The binder covered a largely helical surface of an HxlR family transcriptional regulator. Two helical stretches supplied leucines and other nonpolar side chains, interspersed with serines and an aspartate, while neighbouring loops added a histidine and an arginine.

Target sequence: MKLKTSGYSCTSEVTLELISGKWKIPVLSLLASHTRRYNEMQKLIPEITPKVLTIQLRELEASGLIHRKVYAVVPPKVEYMLTELGLQLMPALLQLCDFGTHYLTHIQNQDQQFVQPSKS

The binder was a 125-residue nanobody, starting as: QVQLQESGGGLVQAGGSLRLSCAASGRIDSFAVVGWFRQAPGKEREFVAAIFSQGDYTKYVDSVKGRFTISRDNSKNTVYLEMNSLKPEDTAVYYCGASEFLFGLYNPKGSYDYWGQGTQVTVSS

This is the structural model for those sequences.
């Protein structure tokens, strides 16, 4: 992803561009704990097609948020992991999730006096 | 397959303390989030606390803030919930859950992948 050279009113717009789309947050979420291979991520996000997953990984690498490591073995072993920059992004994403959860609770309380959430 | 086992529950008087443990058969630090949930009789399971792999960031439900502390000891492969100033309304079965997704706690479908069997906490008045 190429960032604008100018025209941002707030640098939060940069962050939103980095994580935009349906799949970037789920992929980053899986890499938050440890390195993963391609097939592992696809099994954990079965809705994503291989073509789309490959595109997401390429874009995240181009943004500097993840690193693709190729091990010099036969057959080649390939793993993906967060960069230092990607790791620094994770607390910000957690804060966004905190607000998202708060917002969903707020809307539920306004919409229904006796609505009970589905059990876990 | 990963297995989670809770321990440390019991009967305690109001104002007392308990420490719950969640031991994992696999590496506890391989999960993006480990959390504690509780279920009182006749109620839905509710979130209590979570600890995240990144920076040991923690989150608590408002009703336990300042009283409960979640922590992780990777060398013992265990997550703890230290419960102080216990109240009768804290009475519940406490469950440990874990997810490979960092945002599993915040998934509206409640998508923690692994669950323990639960440990009973009873707080008498």
């Amino acid at each position: 992803m190429k960032l604008k050279t100018s025209g941002y009113s707030c640098t939060s717009e940069v962050t939103l561009e980095l994580i935009s789309g349906k799949w970037k947050i789920p992929v980053l979420s899986l890499l938050a704990s440890h390195t993963r291979r391609y097939n592992e991520m696809q099994k954990l996000i079965p809705e994503i097609t291989p073509k789309v997953l490959t595109i997401q990984l390429r874009e995240l690498e181009a943004s500097g948020l993840i690193h693709r490591k190729v091990y010099a073995v036969v057959p080649p072993k390939v793993e993906y992991m967060l960069t230092e920059l990607g790791l620094q992004l994770m607390p910000a994403l957690l804060q966004l999730c905190d607000f998202g959860t708060h917002y969903l609770t707020h809307i539920q309380n306004q919409d229904q006096q006796f609505v009970q959430p589905s059990k876990s | 397959q990963v297995q989670l086992q809770e321990s440390g529950g019991g009967l305690v008087q109001a104002g007392g303390s308990l420490r719950l443990s969640c031991a994992a058969s696999g590496r506890i630090d391989s999960f993006a989030v480990v959390g504690w949930f509780r279920q009182a009789p006749g109620k839905e399971r509710e979130f209590v606390a979570a600890i995240f792999s990144q920076g040991d960031y923690t989150k608590y439900v408002d009703s336990v803030k300042g009283r409960f502390t979640i922590s992780r000891d990777n060398s013992k492969n265990t997550v703890y919930l230290e419960m102080n100033s216990l109240k009768p309304e804290d009475t519940a079965v406490y469950y440990c859950g874990a997810s490979e997704f960092l945002f599993g706690l915040y998934n509206p479908k409640g998508s923690y992948d692994y669950w323990g069997q639960g440990t009973q906490v009873t707080v008498s008045s």

Numbering runs sequentially along each chain, without an antibody scheme, and CDR1 to CDR3 are the nanobody's binding loops. Every structure and outcome here reflects a computational prediction, not a laboratory measurement.

## Mutant 1: positions 52, 101 and 102

With F52→S, F101→R and L102→R, the binder was predicted to bind more loosely than the starting sequence, which remained the working design. F101 had rested against target L30, L44 and I45, L102 against target S29, A32, M90 and L94, and F52 against target L94. The mutant could not be placed reliably, but arginines probably suited these greasy patches poorly.

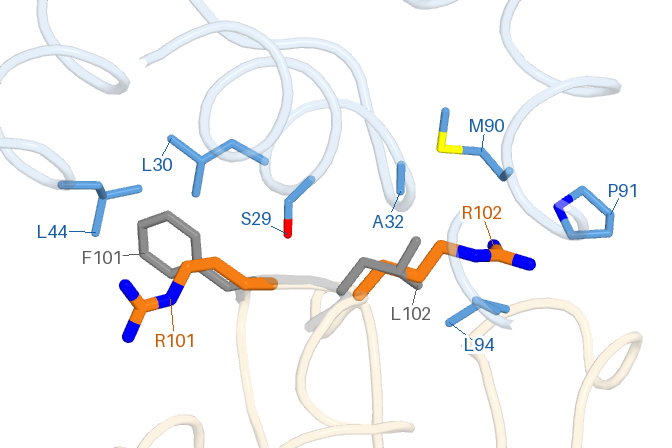
L102→R and F101→R, overlaid on the earlier pose, with old side chains gray, new ones orange and target residues, including L30, L44 and M90, blue. Dashes in these pictures mark polar contacts in a single prediction; the text goes by what most predictions agree on, which may be fewer bonds.

## Mutant 2: positions 32, 101 and 103

The complex carrying A32→R, F101→A and F103→V was modelled as less tight than the working design's. Its geometry was uncertain. Binder A32 had only grazed the target, whereas F103 had lain against target S29 and C97. Shrinking both phenylalanines plausibly cost buried surface, though the arginine may also have interfered.

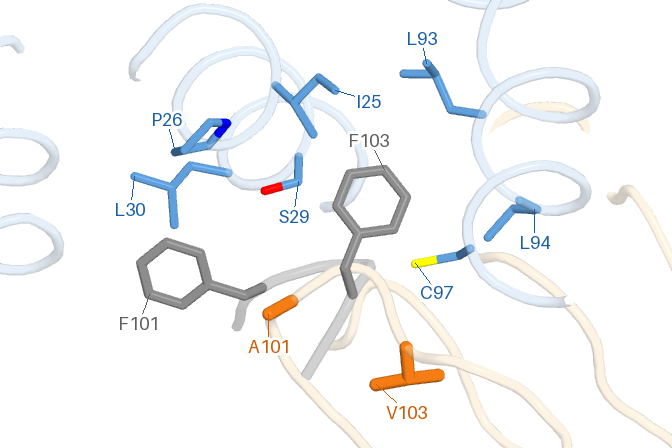
F103→V and F101→A near target I25, S29, L30 and C97.

## Mutant 3: position 100

The short version for E100→D: likely better binding, by prediction. Glutamate had formed a salt bridge with target R36 but sat near the negative target E40. Aspartate, one carbon shorter, kept the bridge, added a backbone hydrogen bond to R36 and met target L44, perhaps with less repulsion. Binder F101 also gained target P26 and S29, while Y57 lost its hydrogen bond to target D98. This became the working design.

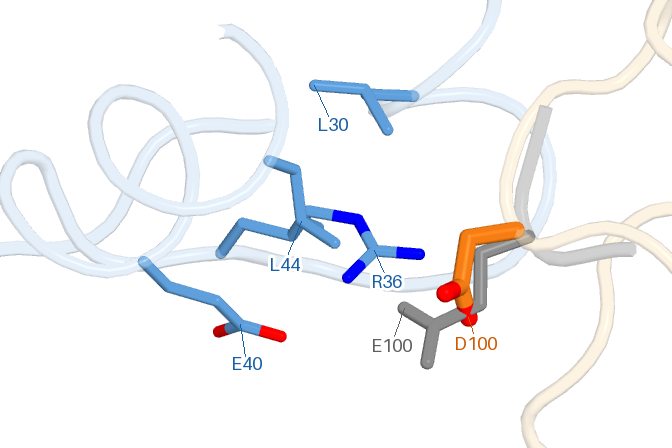
E100→D beside target R36, E40 and L44.

## Mutant 4: positions 32, 57, 100 and 101

Relative to the working design, A32→L, Y57→M, D100→I and F101→P made a far poorer predicted binder. No dependable pose emerged. Isoleucine could not pair with target R36, and proline both removed the F101 ring and constrained the backbone, though no single replacement could be blamed.

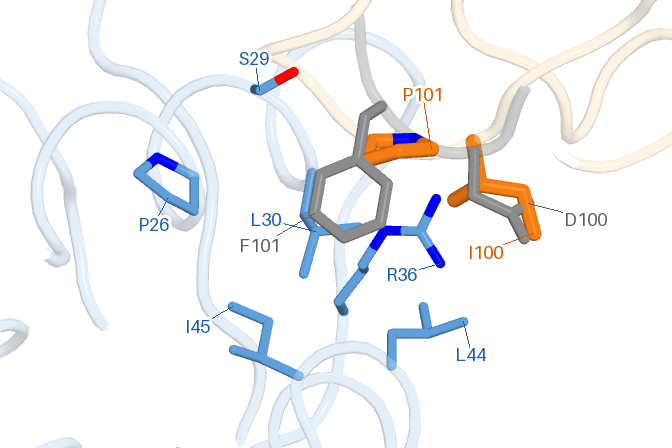
F101→P and D100→I, overlaid on the earlier pose, near target L30, R36 and L44.

## Mutant 5: positions 54, 100 and 101

Together, Q54→V, D100→W and F101→G reduced predicted affinity. The new contacts were unresolved, but valine could not supply glutamine's hydrogen bond to the backbone of target A32, tryptophan offered target R36 no negative charge, and glycine presumably left the F101 patch uncovered.

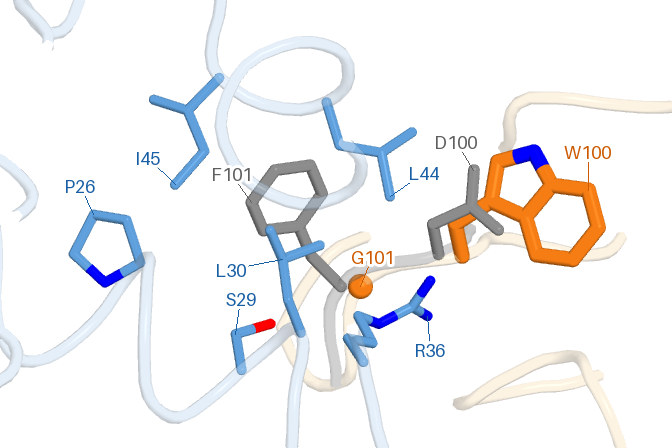
D100→W and F101→G near target L30, R36, L44 and I45.

## Mutant 6: positions 30, 32, 57 and 106

For S30→D, A32→G, Y57→R and Y106→F, computed binding strength grew, and all four entered the working design. Where S30 had only brushed the surface, D30 made a backbone hydrogen bond to target S33 and leaned on target H34. R57 kept tyrosine's contact with target L94 and added target P91, while G32 stayed peripheral. These gains may have outweighed a loss at F106, which gave up target C97 and the hydrogen bond to target D98.

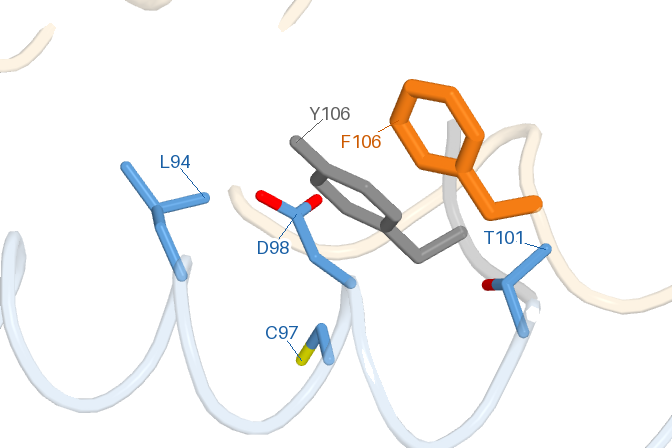
Y106→F beside target C97, D98 and T101.

## Mutant 7: positions 52, 57 and 102

With F52→V, R57→K and L102→W, the binder was expected to bind far more loosely. No trustworthy arrangement was found. L102 had nestled among target S29, A32 and M90, where tryptophan may have been too bulky, but the other replacements also altered residues touching target L94.

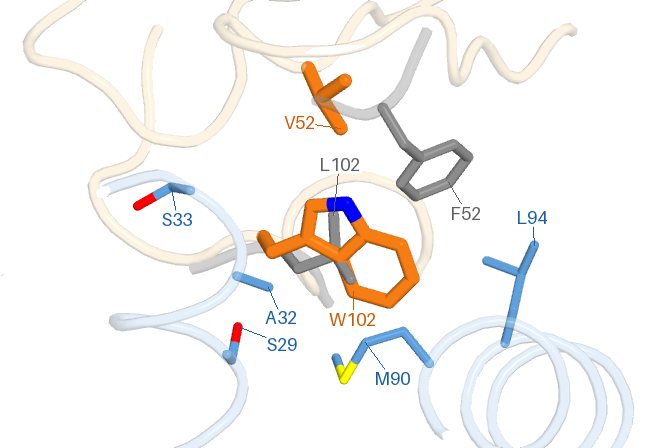
L102→W and F52→V near target S29, A32, M90 and L94.

## Mutant 8: positions 31, 102, 106 and 112

The complex carrying F31→I, L102→V, F106→H and Y112→H was predicted to be much less tight. V102 preserved the backbone hydrogen bonds to target S29 but no longer reached target M90, a plausible cause. However, H112 also traded a hydrogen bond with target E47 for one with the backbone of target L44, and H106 met target C97. I31 remained marginal.

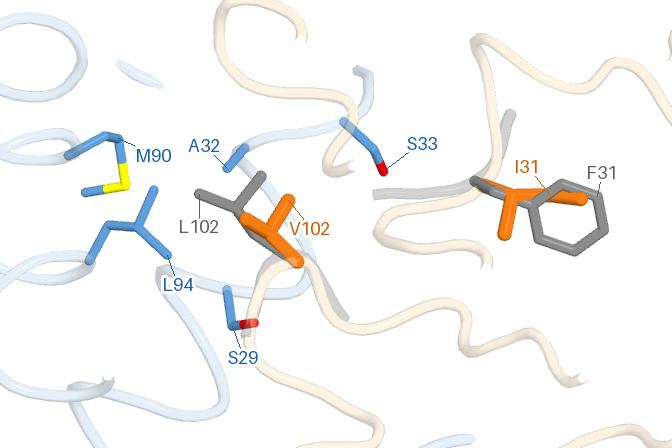
L102→V and F31→I near target S29, S33 and M90.

## Mutant 9: position 102

For L102→T, the prediction was simple: much worse binding. Threonine kept the hydrogen bonds to target S29 and even added one, yet, like valine, lost target M90. Binder F103 picked up that methionine without rescuing the result. This lone replacement suggested that leucine's nonpolar reach mattered more than extra hydrogen bonding.

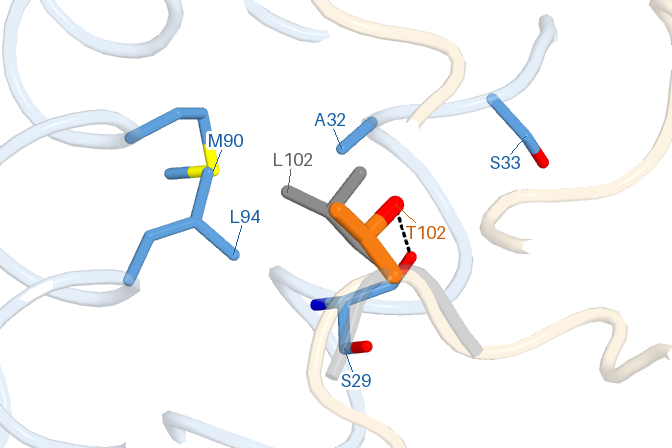
L102→T among target S29, A32 and M90.

## Mutant 10: position 54

Compared with the working design, Q54→G gave a poorer binder in the prediction. Glutamine had by now been hydrogen bonding to the backbone of target L87 and lying against target M90. Glycine merely skimmed target A32, so a side chain spanning this gap appeared useful.

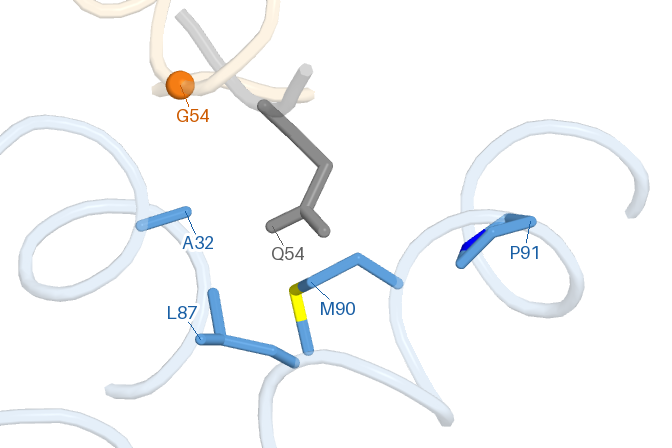
Q54→G near target A32, L87 and M90.

## Mutant 11: positions 53, 103 and 107

The replacements S53→H, F103→I and N107→F sharply reduced modelled affinity and left the pose uncertain. S53 and N107 had contributed little contact, whereas F103 had sat among target I25, S29, L93, L94 and C97. Losing a ring that bridged both helical stretches seemed the likeliest cause, although added bulk elsewhere could have contributed.

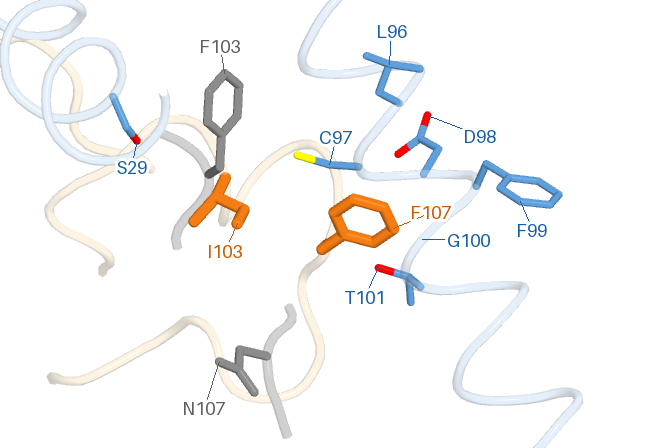
F103→I and N107→F, overlaid on the earlier pose, near target S29, C97 and T101.

## Mutant 12: positions 52, 54 and 100

For F52→L, Q54→L and D100→E, predicted binding strengthened, and all three were carried forward. L52 still touched target L94. L54 exchanged glutamine's hydrogen bond for nonpolar contact spanning target M90 and P91. In the preceding working design, D100 had retained only target L44; E100 restored the salt bridge with target R36, despite approaching target E40 again. The gain could not be assigned to any one replacement.

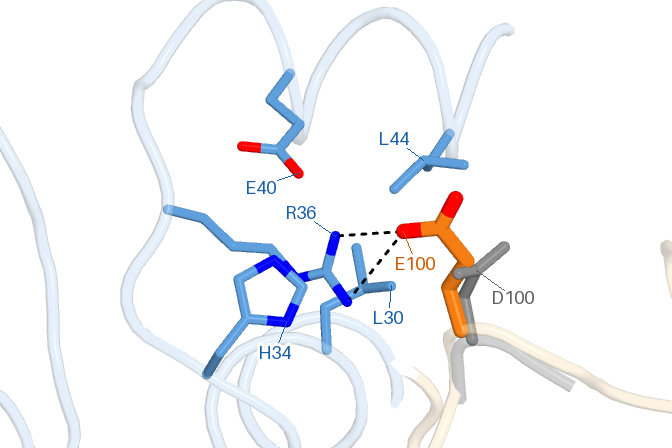
D100→E beside target R36, E40 and L44.

## Mutant 13: positions 54, 100 and 106

With L54→W, E100→W and F106→I, the binder was computed to hold on far more loosely. W54 added target L94, but W100 lost the salt bridge and backbone hydrogen bonds, keeping only target L44. I106 left target L94, C97 and D98 for target T101. Binder D30 also lost target H34, and F101 lost target L44, suggesting that the disturbance spread.

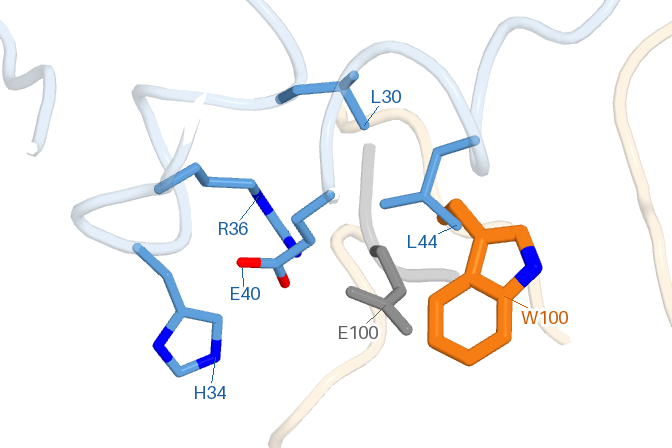
E100→W beside target H34, R36 and L44.

## Mutant 14: positions 53, 100 and 101

The complex carrying S53→K, E100→R and F101→W was modelled as far less tight. Without a credible pose, explanations stayed tentative: arginine put a positive charge where glutamate had paired with target R36, and tryptophan may have overfilled the phenylalanine's site.

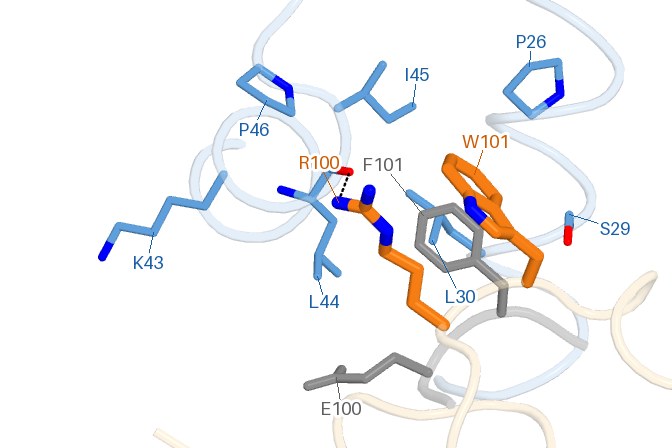
F101→W and E100→R near target P26, L30, L44 and I45.

## Mutant 15: positions 29, 100 and 111

In short, D29→S, E100→D and S111→G were predicted to improve binding, and they joined the working design. D100 held target R36 and L44 without glutamate's closeness to target E40, echoing mutant 3. Binder S29 hardly reached the target and G111 made no lasting contact, while binder S53 settled against target S33. Aspartate was a plausible contributor, though the other replacements could have acted through loop shape.

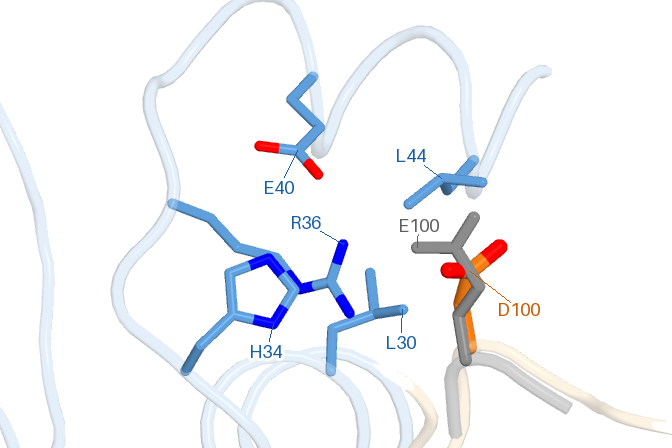
E100→D among target H34, R36, E40 and L44.

## Mutant 16: positions 30, 54 and 103

Relative to the working design, D30→G, L54→Q and F103→G produced a far poorer predicted binder, with no clear placement. D30 had engaged target S33 and H34, and L54 target M90 and P91. F103 had filled a broad site including target I25, M90, L93 and C97, which glycine probably left empty.

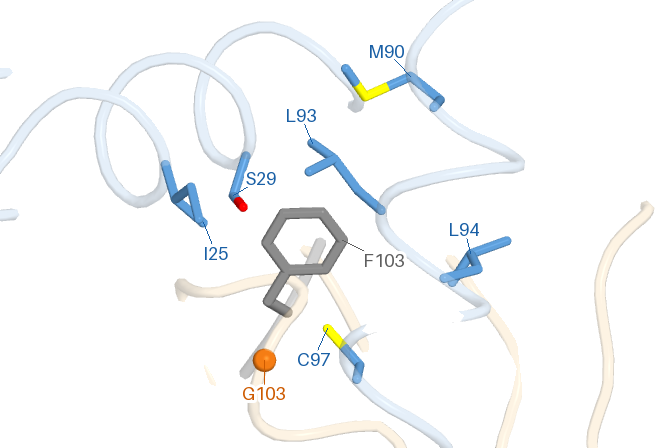
F103→G among target I25, M90, L93, L94 and C97.

## The resulting design

Mutant 15 was the best overall, with far better predicted binding than the start. It carried D29→S, S30→D, A32→G, F52→L, Q54→L, Y57→R, E100→D, Y106→F and S111→G.

Final sequence: QVQLQESGGGLVQAGGSLRLSCAASGRISDFGVVGWFRQAPGKEREFVAAILSLGDRTKYVDSVKGRFTISRDNSKNTVYLEMNSLKPEDTAVYYCGASDFLFGLFNPKGGYDYWGQGTQVTVSS

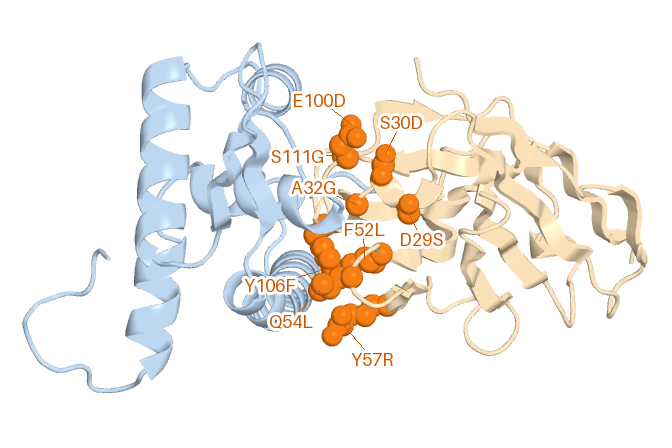
The whole final complex, with the target pale blue, the binder pale orange and side chains differing from the start as orange spheres.

## What this target wants

The predictions favored a nonpolar CDR3 core: F101 against target L30, L44 and I45, L102 reaching target M90, and F103 between the helical stretches, with backbone hydrogen bonds to target S29. Every mutant that altered this trio fared worse, although only L102 was changed alone. Beside it, they favored an acid at binder position 100 facing target R36, with aspartate ahead of glutamate in the one isolated comparison.

Around that core, the favored design placed L52, L54 and R57 along target M90, P91 and L94, F106 by target C97, D30 at target H34, and K59 in a salt bridge with target D98. These choices were less certain, having arrived in groups or never been varied. The predictions argued against a short polar residue at binder position 102 or glycine at 54 and, more tentatively, against shrinking, enlarging or charging the core, or giving up the acid at 100.